User: Which surface of the target does this 64-residue minibinder cover? The target is an ECF-subfamily RNA polymerase sigma-70 factor from Chitinophagaceae.

Target: MDRNILNDAALWQQVKRGDTASFSCLFERYWEEMFSMAYRRLADEATAKDFVQNIFIHAWENRQQITVEDKLSPYLFTALKYSVIRHIYREAKQGTTDLPLSVYSLPDETEQRKQDHYEFDTLKEKVQWEIAAMPDKMREVFILSYEKELSVREIALRLSLSEQTVKNQVHNALKRLRLRLQSQSVYLPFIL

Starting binder: MKKMTIKELFELAASLKKQRKGSEGKEQADLLVEYANVREKIIKRAENGEDGYSLEEVLAFLAQ

A model of the two together, with the target as the first chain:
């Protein structure tokens, strides 16, 4: 089968069945444009390459939840946009609350950048609301895991819980988020 | 059923990540697919409770 002539939807059906050659074909279709977009905004070759690679890794991992009606590019470029915006915000927060001027420095894309930030802030707020709505123990475990990056053992010791309880709480928290975010849950790797 | 040990899978994942660093074009695509498959095997084992590692511990290792 010559995969190069298949459209994205057909290739994605094969990817959902575990076909790695179809996945490679989709990577080859999109990686250069994605890299170029990220590099233009970040001026950091290593980071741009990492974003592209990570997006495809997460696309593989979430392949059963990703719907491709025609092209895979809407998912890929939305994920890339969130990755770039999150990165810029994290750099700004490390020094202050000020955003780098580069976030606003492309005049021909200024209205698109404002829309992108609005969409990211809206989804991020929804995620924060869902975290706040978790049962207290689940929320505490999830924050220590997600924000403080503590191991299961470290969280268990800190909260006087068994390791199995910590594992269950993290798993249930992620499952709860996926359920409440519905189709938007495919973007969680790029928001959290 | 044929299985690599979890240690062998971690070592393979680290090796593939290093090889990706210097790769381009089709070689990069092939390495990324191979890495994605190894990553999925490791994650699936953690979800099934097979090797004493939590999903979170595995994800932290893979993020290095």
């Amino acid at each position: 089968m010559d995969r190069n002539i298949l459209n994205d939807a057909a290739l994605w059906q094969q990817v959902k069945r575990g076909d790695t050659a179809s996945f490679s074909c989709l990577f080859e279709r999109y990686w250069e444009e994605m890299f170029s977009m990220a590099y233009r905004r970040l001026a950091d070759e290593a980071t741009a390459k990492d974003f592209v690679q990570n997006i495809f890794i997460h696309a593989w991992e979430n392949r059963q939840q990703i719907t491709v009606e025609d092209k895979l590019s809407p998912y890929l470029f939305t994920a890339l946009k969130y990755s770039v915006i999150r990165h810029i915000y994290r750099e700004a927060k490390q020094g202050t609350t000020d955003l780098p001027l580069s976030v606003y420095s492309l005049p021909d894309e200024t209205e698109q950048r404002k829309q992108d930030h609005y969409e990211f802030d809206t989804l991020k707020e929804k995620v924060q609301w869902e975290i706040a709505a978790m049962p207290d123990k689940m929320r505490e475990v999830f924050i220590l895991s997600y924000e403080k990056e503590l191991s299961v053992r470290e969280i268990a010791l800190r909260l006087s819980l068994s390791e199995q309880t910590v594992k269950n709480q993290v798993h249930n928290a992620l499952k709860r988020l996926r359920l409440r975010l519905q189709s938007q849950s495919v973007y969680l790797p790029f928001i959290l | 059923m044929k299985k690599m040990t979890i240690k062998e899978l971690f070592e393979l994942a680290a090796s593939l990540k290093k090889q990706r660093k210097g790769s381009e074009g089709k070689e990069q695509a092939d390495l990324l697919v191979e890495y994605a498959n190894v990553r999925e095997k490791i994650i699936k084992r953690a979800e099934n409770g097979e090797d004493g590692y939590s999903l979170e511990e595995v994800l932290a290792f893979l993020a290095q």

Expert: Mainly a helical face running from target Thr20 to Arg63, met by the binder's second helix and the end of its first. A smaller patch lies around target Ser145, Lys167 and Val170. All structures and outcomes here are computed, not measured. Each step is compared with the reference, the best design so far.

User: Binder Ala29 rests against target Phe27 and Glu28. Is A29I an upgrade or a downgrade for binding?

Expert: A predicted downgrade. No reliable pose emerges, but a branched side chain may crowd this close approach between helices.

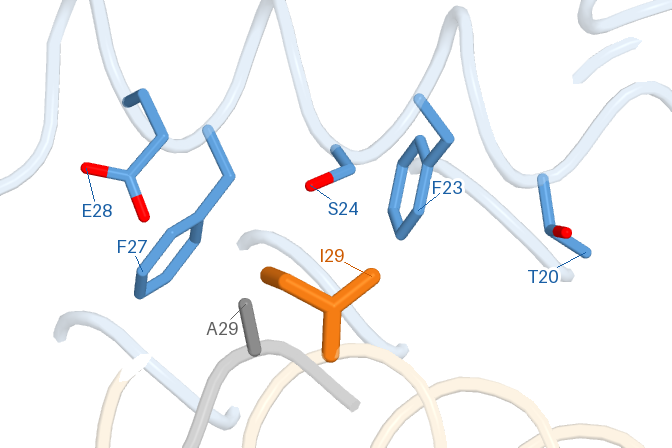
A29I with target Phe27 and Glu28, showing the old side chain in gray, the new in orange and target residues in blue. In every panel, a dashed line is a polar contact in that particular model; the description keeps to bonds found in a majority of the models.

User: Binder Arg20 hydrogen-bonds to target Gln53, lies against it, and has a backbone hydrogen bond with target Lys49. Can I order R20N without worrying about losing binding?

Expert: No, binding is predicted to drop. The pose is uncertain; short, polar asparagine perhaps cannot replace the packing of arginine's hydrocarbon stem.

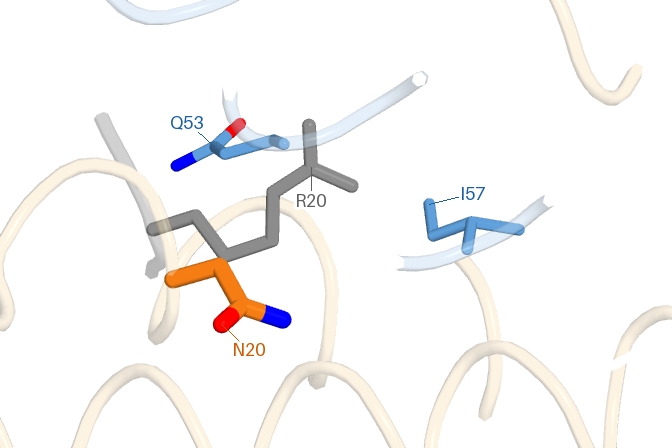
R20N with target Gln53 and Ile57.

User: Binder Glu40 touches and hydrogen-bonds to target Trp60, and forms a salt bridge with target Arg63. Would E40D bind less well than the reference?

Expert: Yes, less well, by prediction. Its contacts are unresolved. Aspartate holds the same charge closer to the backbone, which may suit the neighboring tryptophan poorly.

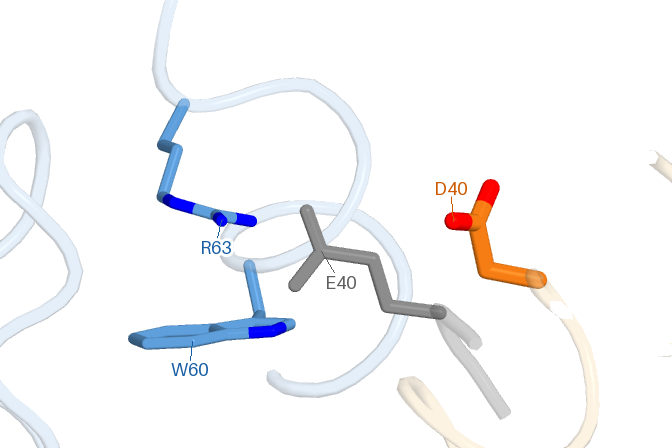
E40D with target Trp60 and Arg63.

User: Binder Glu56, in the third helix, hydrogen-bonds to target Ser145 and touches Val170. How does E56H alter the interaction?

Expert: It leaves the predicted strength about unaltered, so the reference stays. In a shifted pose, histidine meets target Ser145, Tyr146 and Glu149 and hydrogen-bonds to the Tyr146 backbone. Gains and losses on the main face may cancel out.

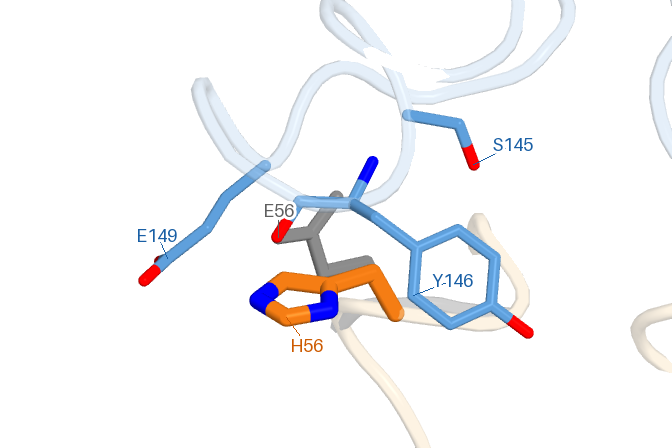
E56H with target Ser145, Tyr146 and Glu149, the old binder overlaid on the new pose.

User: Back to binder Glu40, against target Trp60 and Arg63. Is E40Q an upgrade or a downgrade?

Expert: A computed upgrade, and the new reference. Glutamine gives up those contacts to lie against target Glu61, so removing a negative charge beside that acid plausibly helps. Among other shifts, binder Arg20 gains a salt bridge with target Asp50, and binder Val33 trades target Ser24 for Trp60.

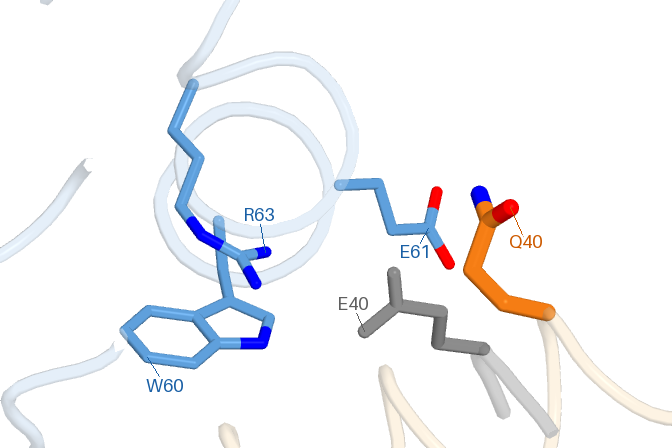
E40Q with target Trp60, Glu61 and Arg63.

User: Binder Arg39 leans on target Glu61 in a salt bridge. Can I order R39D without risking binding?

Expert: No, binding is expected to fall sharply. There is no dependable pose, but reversing the charge probably turns attraction into repulsion.

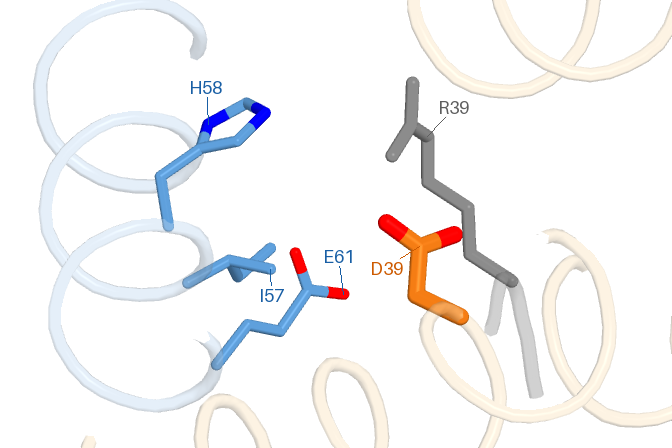
R39D with target Ile57, His58 and Glu61.

User: Binder Val33 touches target Thr20, Phe23 and Trp60. Would V33A bind less well?

Expert: No, about as well in the model, and valine stays. Alanine still reaches target Thr20 and Phe23, suggesting that the Trp60 contact is dispensable here.

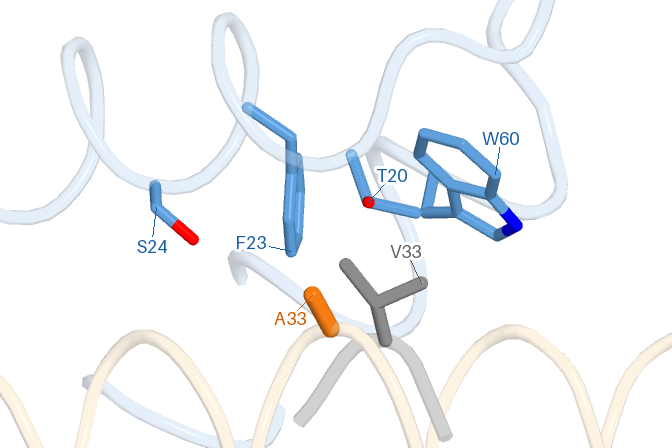
V33A with target Thr20, Phe23 and Trp60.

User: Binder Ala36 sits against target Trp60 and Glu61. State how A36Y alters the interaction.

Expert: The predicted interaction is greatly diminished. The variant cannot be placed with confidence; tyrosine likely overfills a space suited to a methyl group.

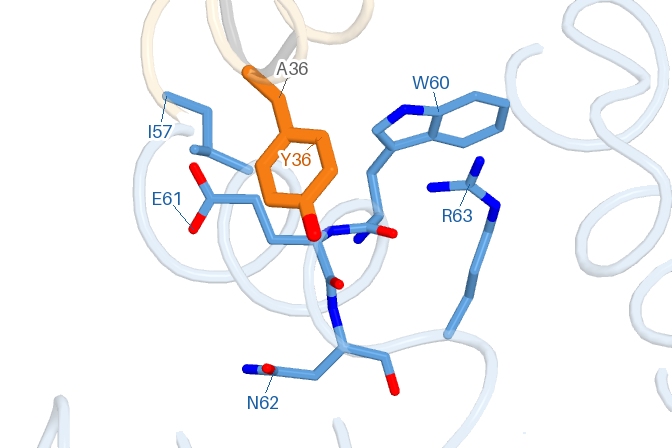
A36Y overlaid on the earlier pose, with target Ile57, Trp60 and Glu61.

User: Binder Glu56 now touches target Val152. Is E56W an upgrade or a downgrade?

Expert: A large predicted downgrade. No trustworthy pose shows why, though the indole may be too bulky for this patch.

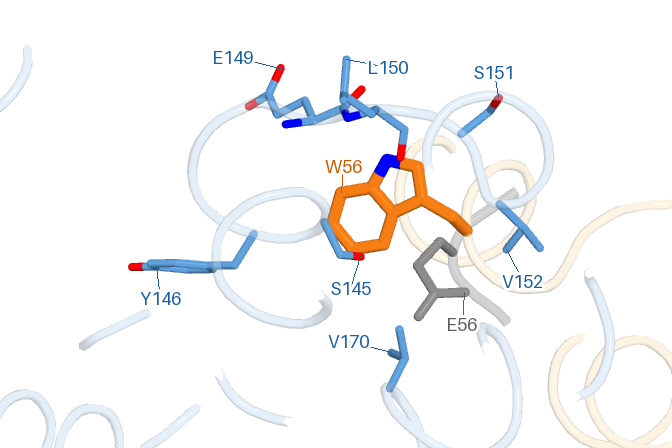
E56W with target Ser145, Val152 and Val170.

User: Binder Leu32 nestles among target Phe27, Gln53 and Ile57. Can I order L32S and expect to keep binding?

Expert: No, modelled binding drops steeply. The new contacts are uncertain, but small, polar serine would presumably leave this largely hydrophobic site unfilled.

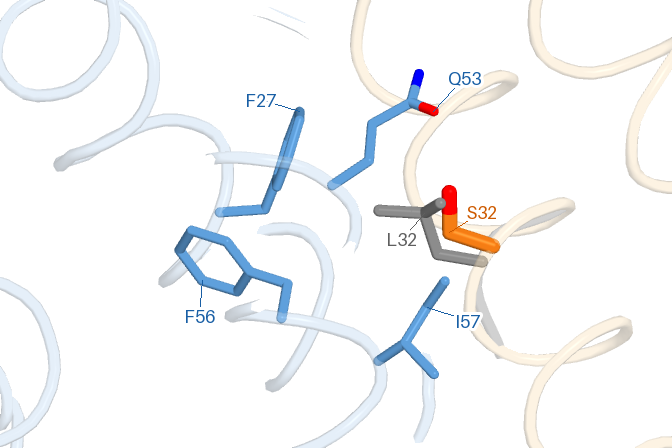
L32S overlaid on the earlier pose, with target Phe27, Gln53, Phe56 and Ile57.

User: Binder Arg20 now pairs with target Asp50, touches Gln53 and Ile57, and has a backbone hydrogen bond with Gln53. Would R20L bind less well?

Expert: No, it is predicted to bind better, making R20L+E40Q the reference. Leucine keeps the packing and backbone bond with target Gln53, while binder Lys17 takes over the salt bridge to target Asp50. Nonpolar packing seems to matter more than charge at this position.

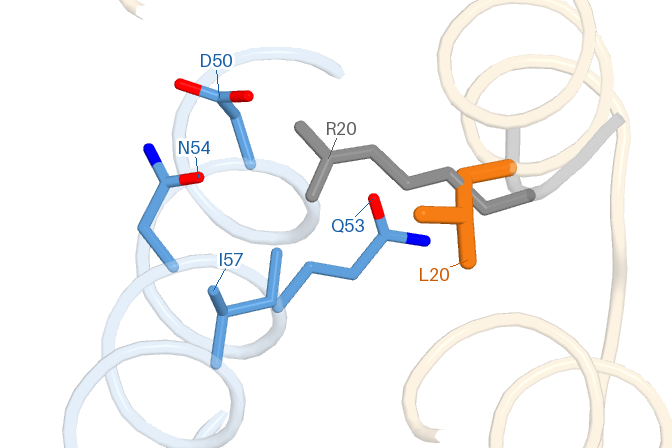
R20L with target Asp50, Gln53 and Ile57.

User: In this reference, binder Val33 contacts target Thr20 and Phe23. What does V33L do to the interaction?

Expert: The computed interaction is diminished. Leucine keeps both contacts and adds target Trp60, so the contacts alone do not explain the loss.

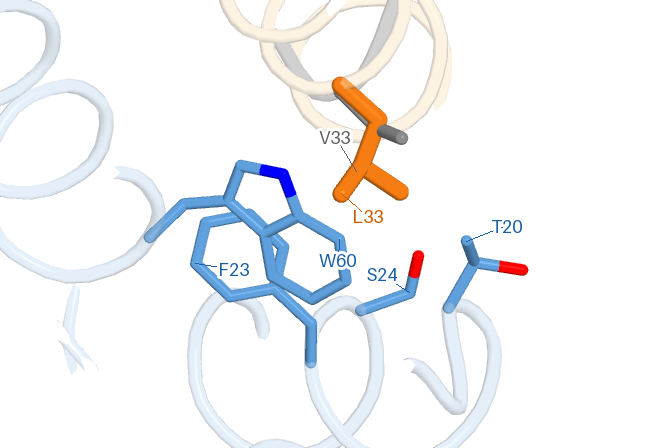
V33L with target Thr20, Phe23 and Trp60.

User: Binder Asn37 hydrogen-bonds to target Trp60. Is N37Y an upgrade or a downgrade?

Expert: A major downgrade in the prediction. Tyrosine finds no stable partner on the target, and losing the bond to the tryptophan probably contributes.

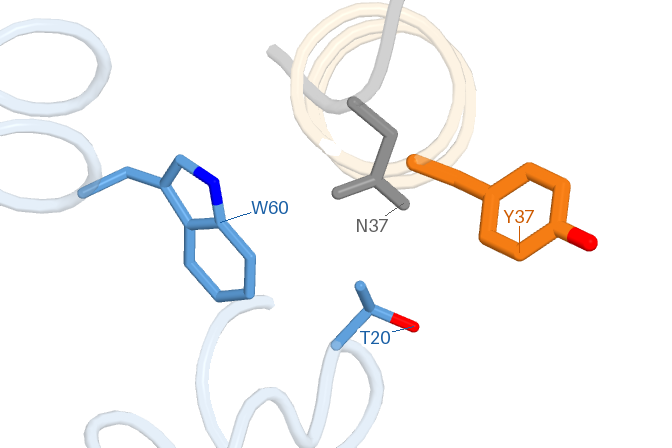
N37Y with target Thr20 and Trp60.

User: Binder Leu55, in the third helix, only grazes target His171. Can I order L55V without losing binding?

Expert: Yes, predicted binding holds steady, though the mutation is not carried forward. Valine makes no lasting target contact, suggesting that this position contributes little.

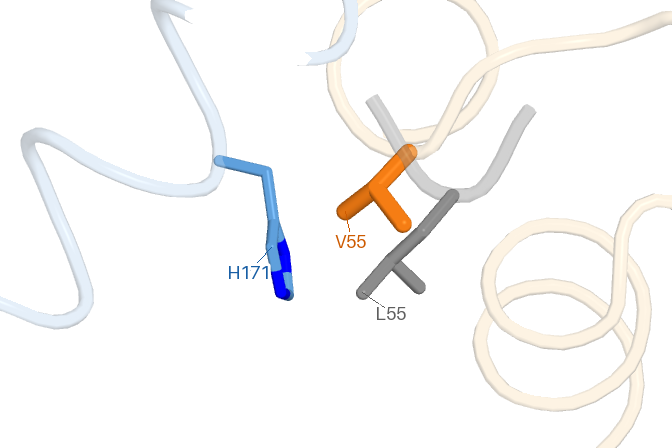
L55V with target His171.

User: Binder Ala29 now lies against target Ser24 and Phe27. Would A29Y bind less well than the reference?

Expert: Yes, far less well, as modelled. Tyrosine keeps both contacts and adds a hydrogen bond to target Glu28, which leaves the drop unexplained. Crowding is plausible, as with isoleucine.

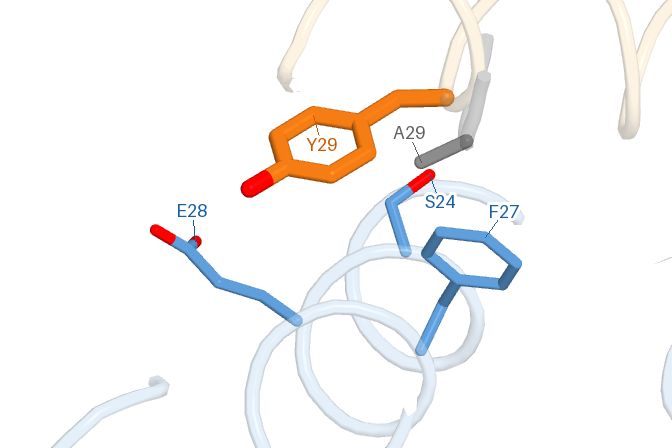
A29Y with target Ser24, Phe27 and Glu28.

User: Binder Leu32 still meets target Phe27, Gln53 and Ile57. State how L32I alters the interaction.

Expert: The predicted interaction is enhanced, and L32I joins the reference. Isoleucine retains those partners and also reaches target Phe23 and Phe56. Its branching appears to fit this aromatic pocket better.

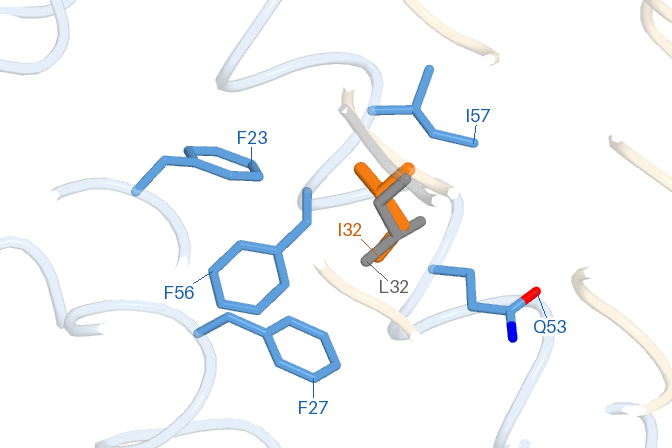
L32I with target Phe23, Phe27, Gln53, Phe56 and Ile57.

User: Binder Glu56 now just brushes target Ser145, Val152 and Val170. Is E56A an upgrade or a downgrade?

Expert: Neither; it is a predicted sideways move, and glutamate stays. Alanine touches target Val170, and the acid appears unnecessary here.

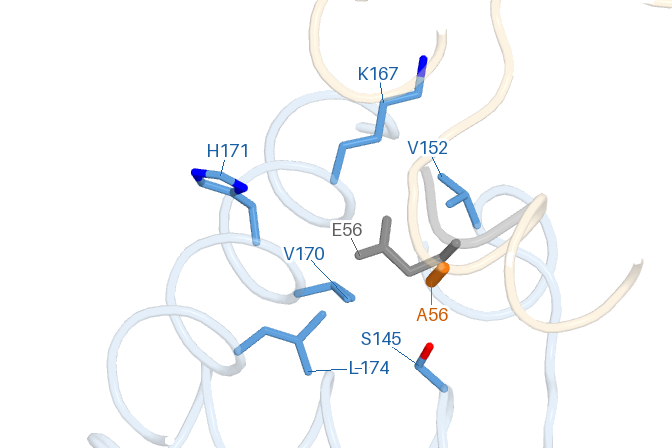
E56A with target Ser145, Val152 and Val170.

User: Which design ranks best overall?

Expert: R20L+L32I+E40Q, which has a confidently modelled interface and is predicted to bind far better than the start.

Final binder: MKKMTIKELFELAASLKKQLKGSEGKEQADLIVEYANVRQKIIKRAENGEDGYSLEEVLAFLAQ

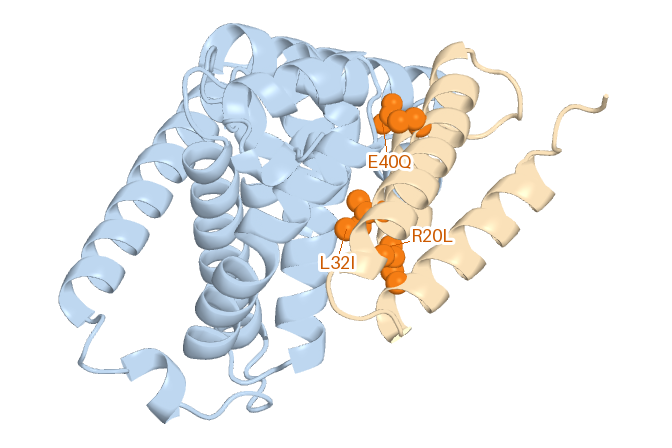
The final complex, with the target pale blue, the binder pale orange and the side chains changed by R20L+L32I+E40Q as orange spheres.

User: What does this target want from a binder?

Expert: The predictions favor a closely fitting second helix, with binder Ile32 in the hydrophobic pocket formed by target Phe23, Phe27, Phe56 and Ile57. Its neighbors on the binder do best small: alanine at 29 and 36, and valine or alanine at 33.

Around that core, they favor binder Asn37 hydrogen-bonding to target Trp60, and the binder's positive Arg39 and neutral Gln40 beside target Glu61. On the first helix, binder Leu20 suits target Gln53, with binder Lys17 pairing with target Asp50.

They disfavor acids at binder positions 39 and 40, short polar residues at 20 and 32, and added bulk at 29, 33, 36 and 37. Binder positions 55 and 56 look more tolerant, except for tryptophan at 56.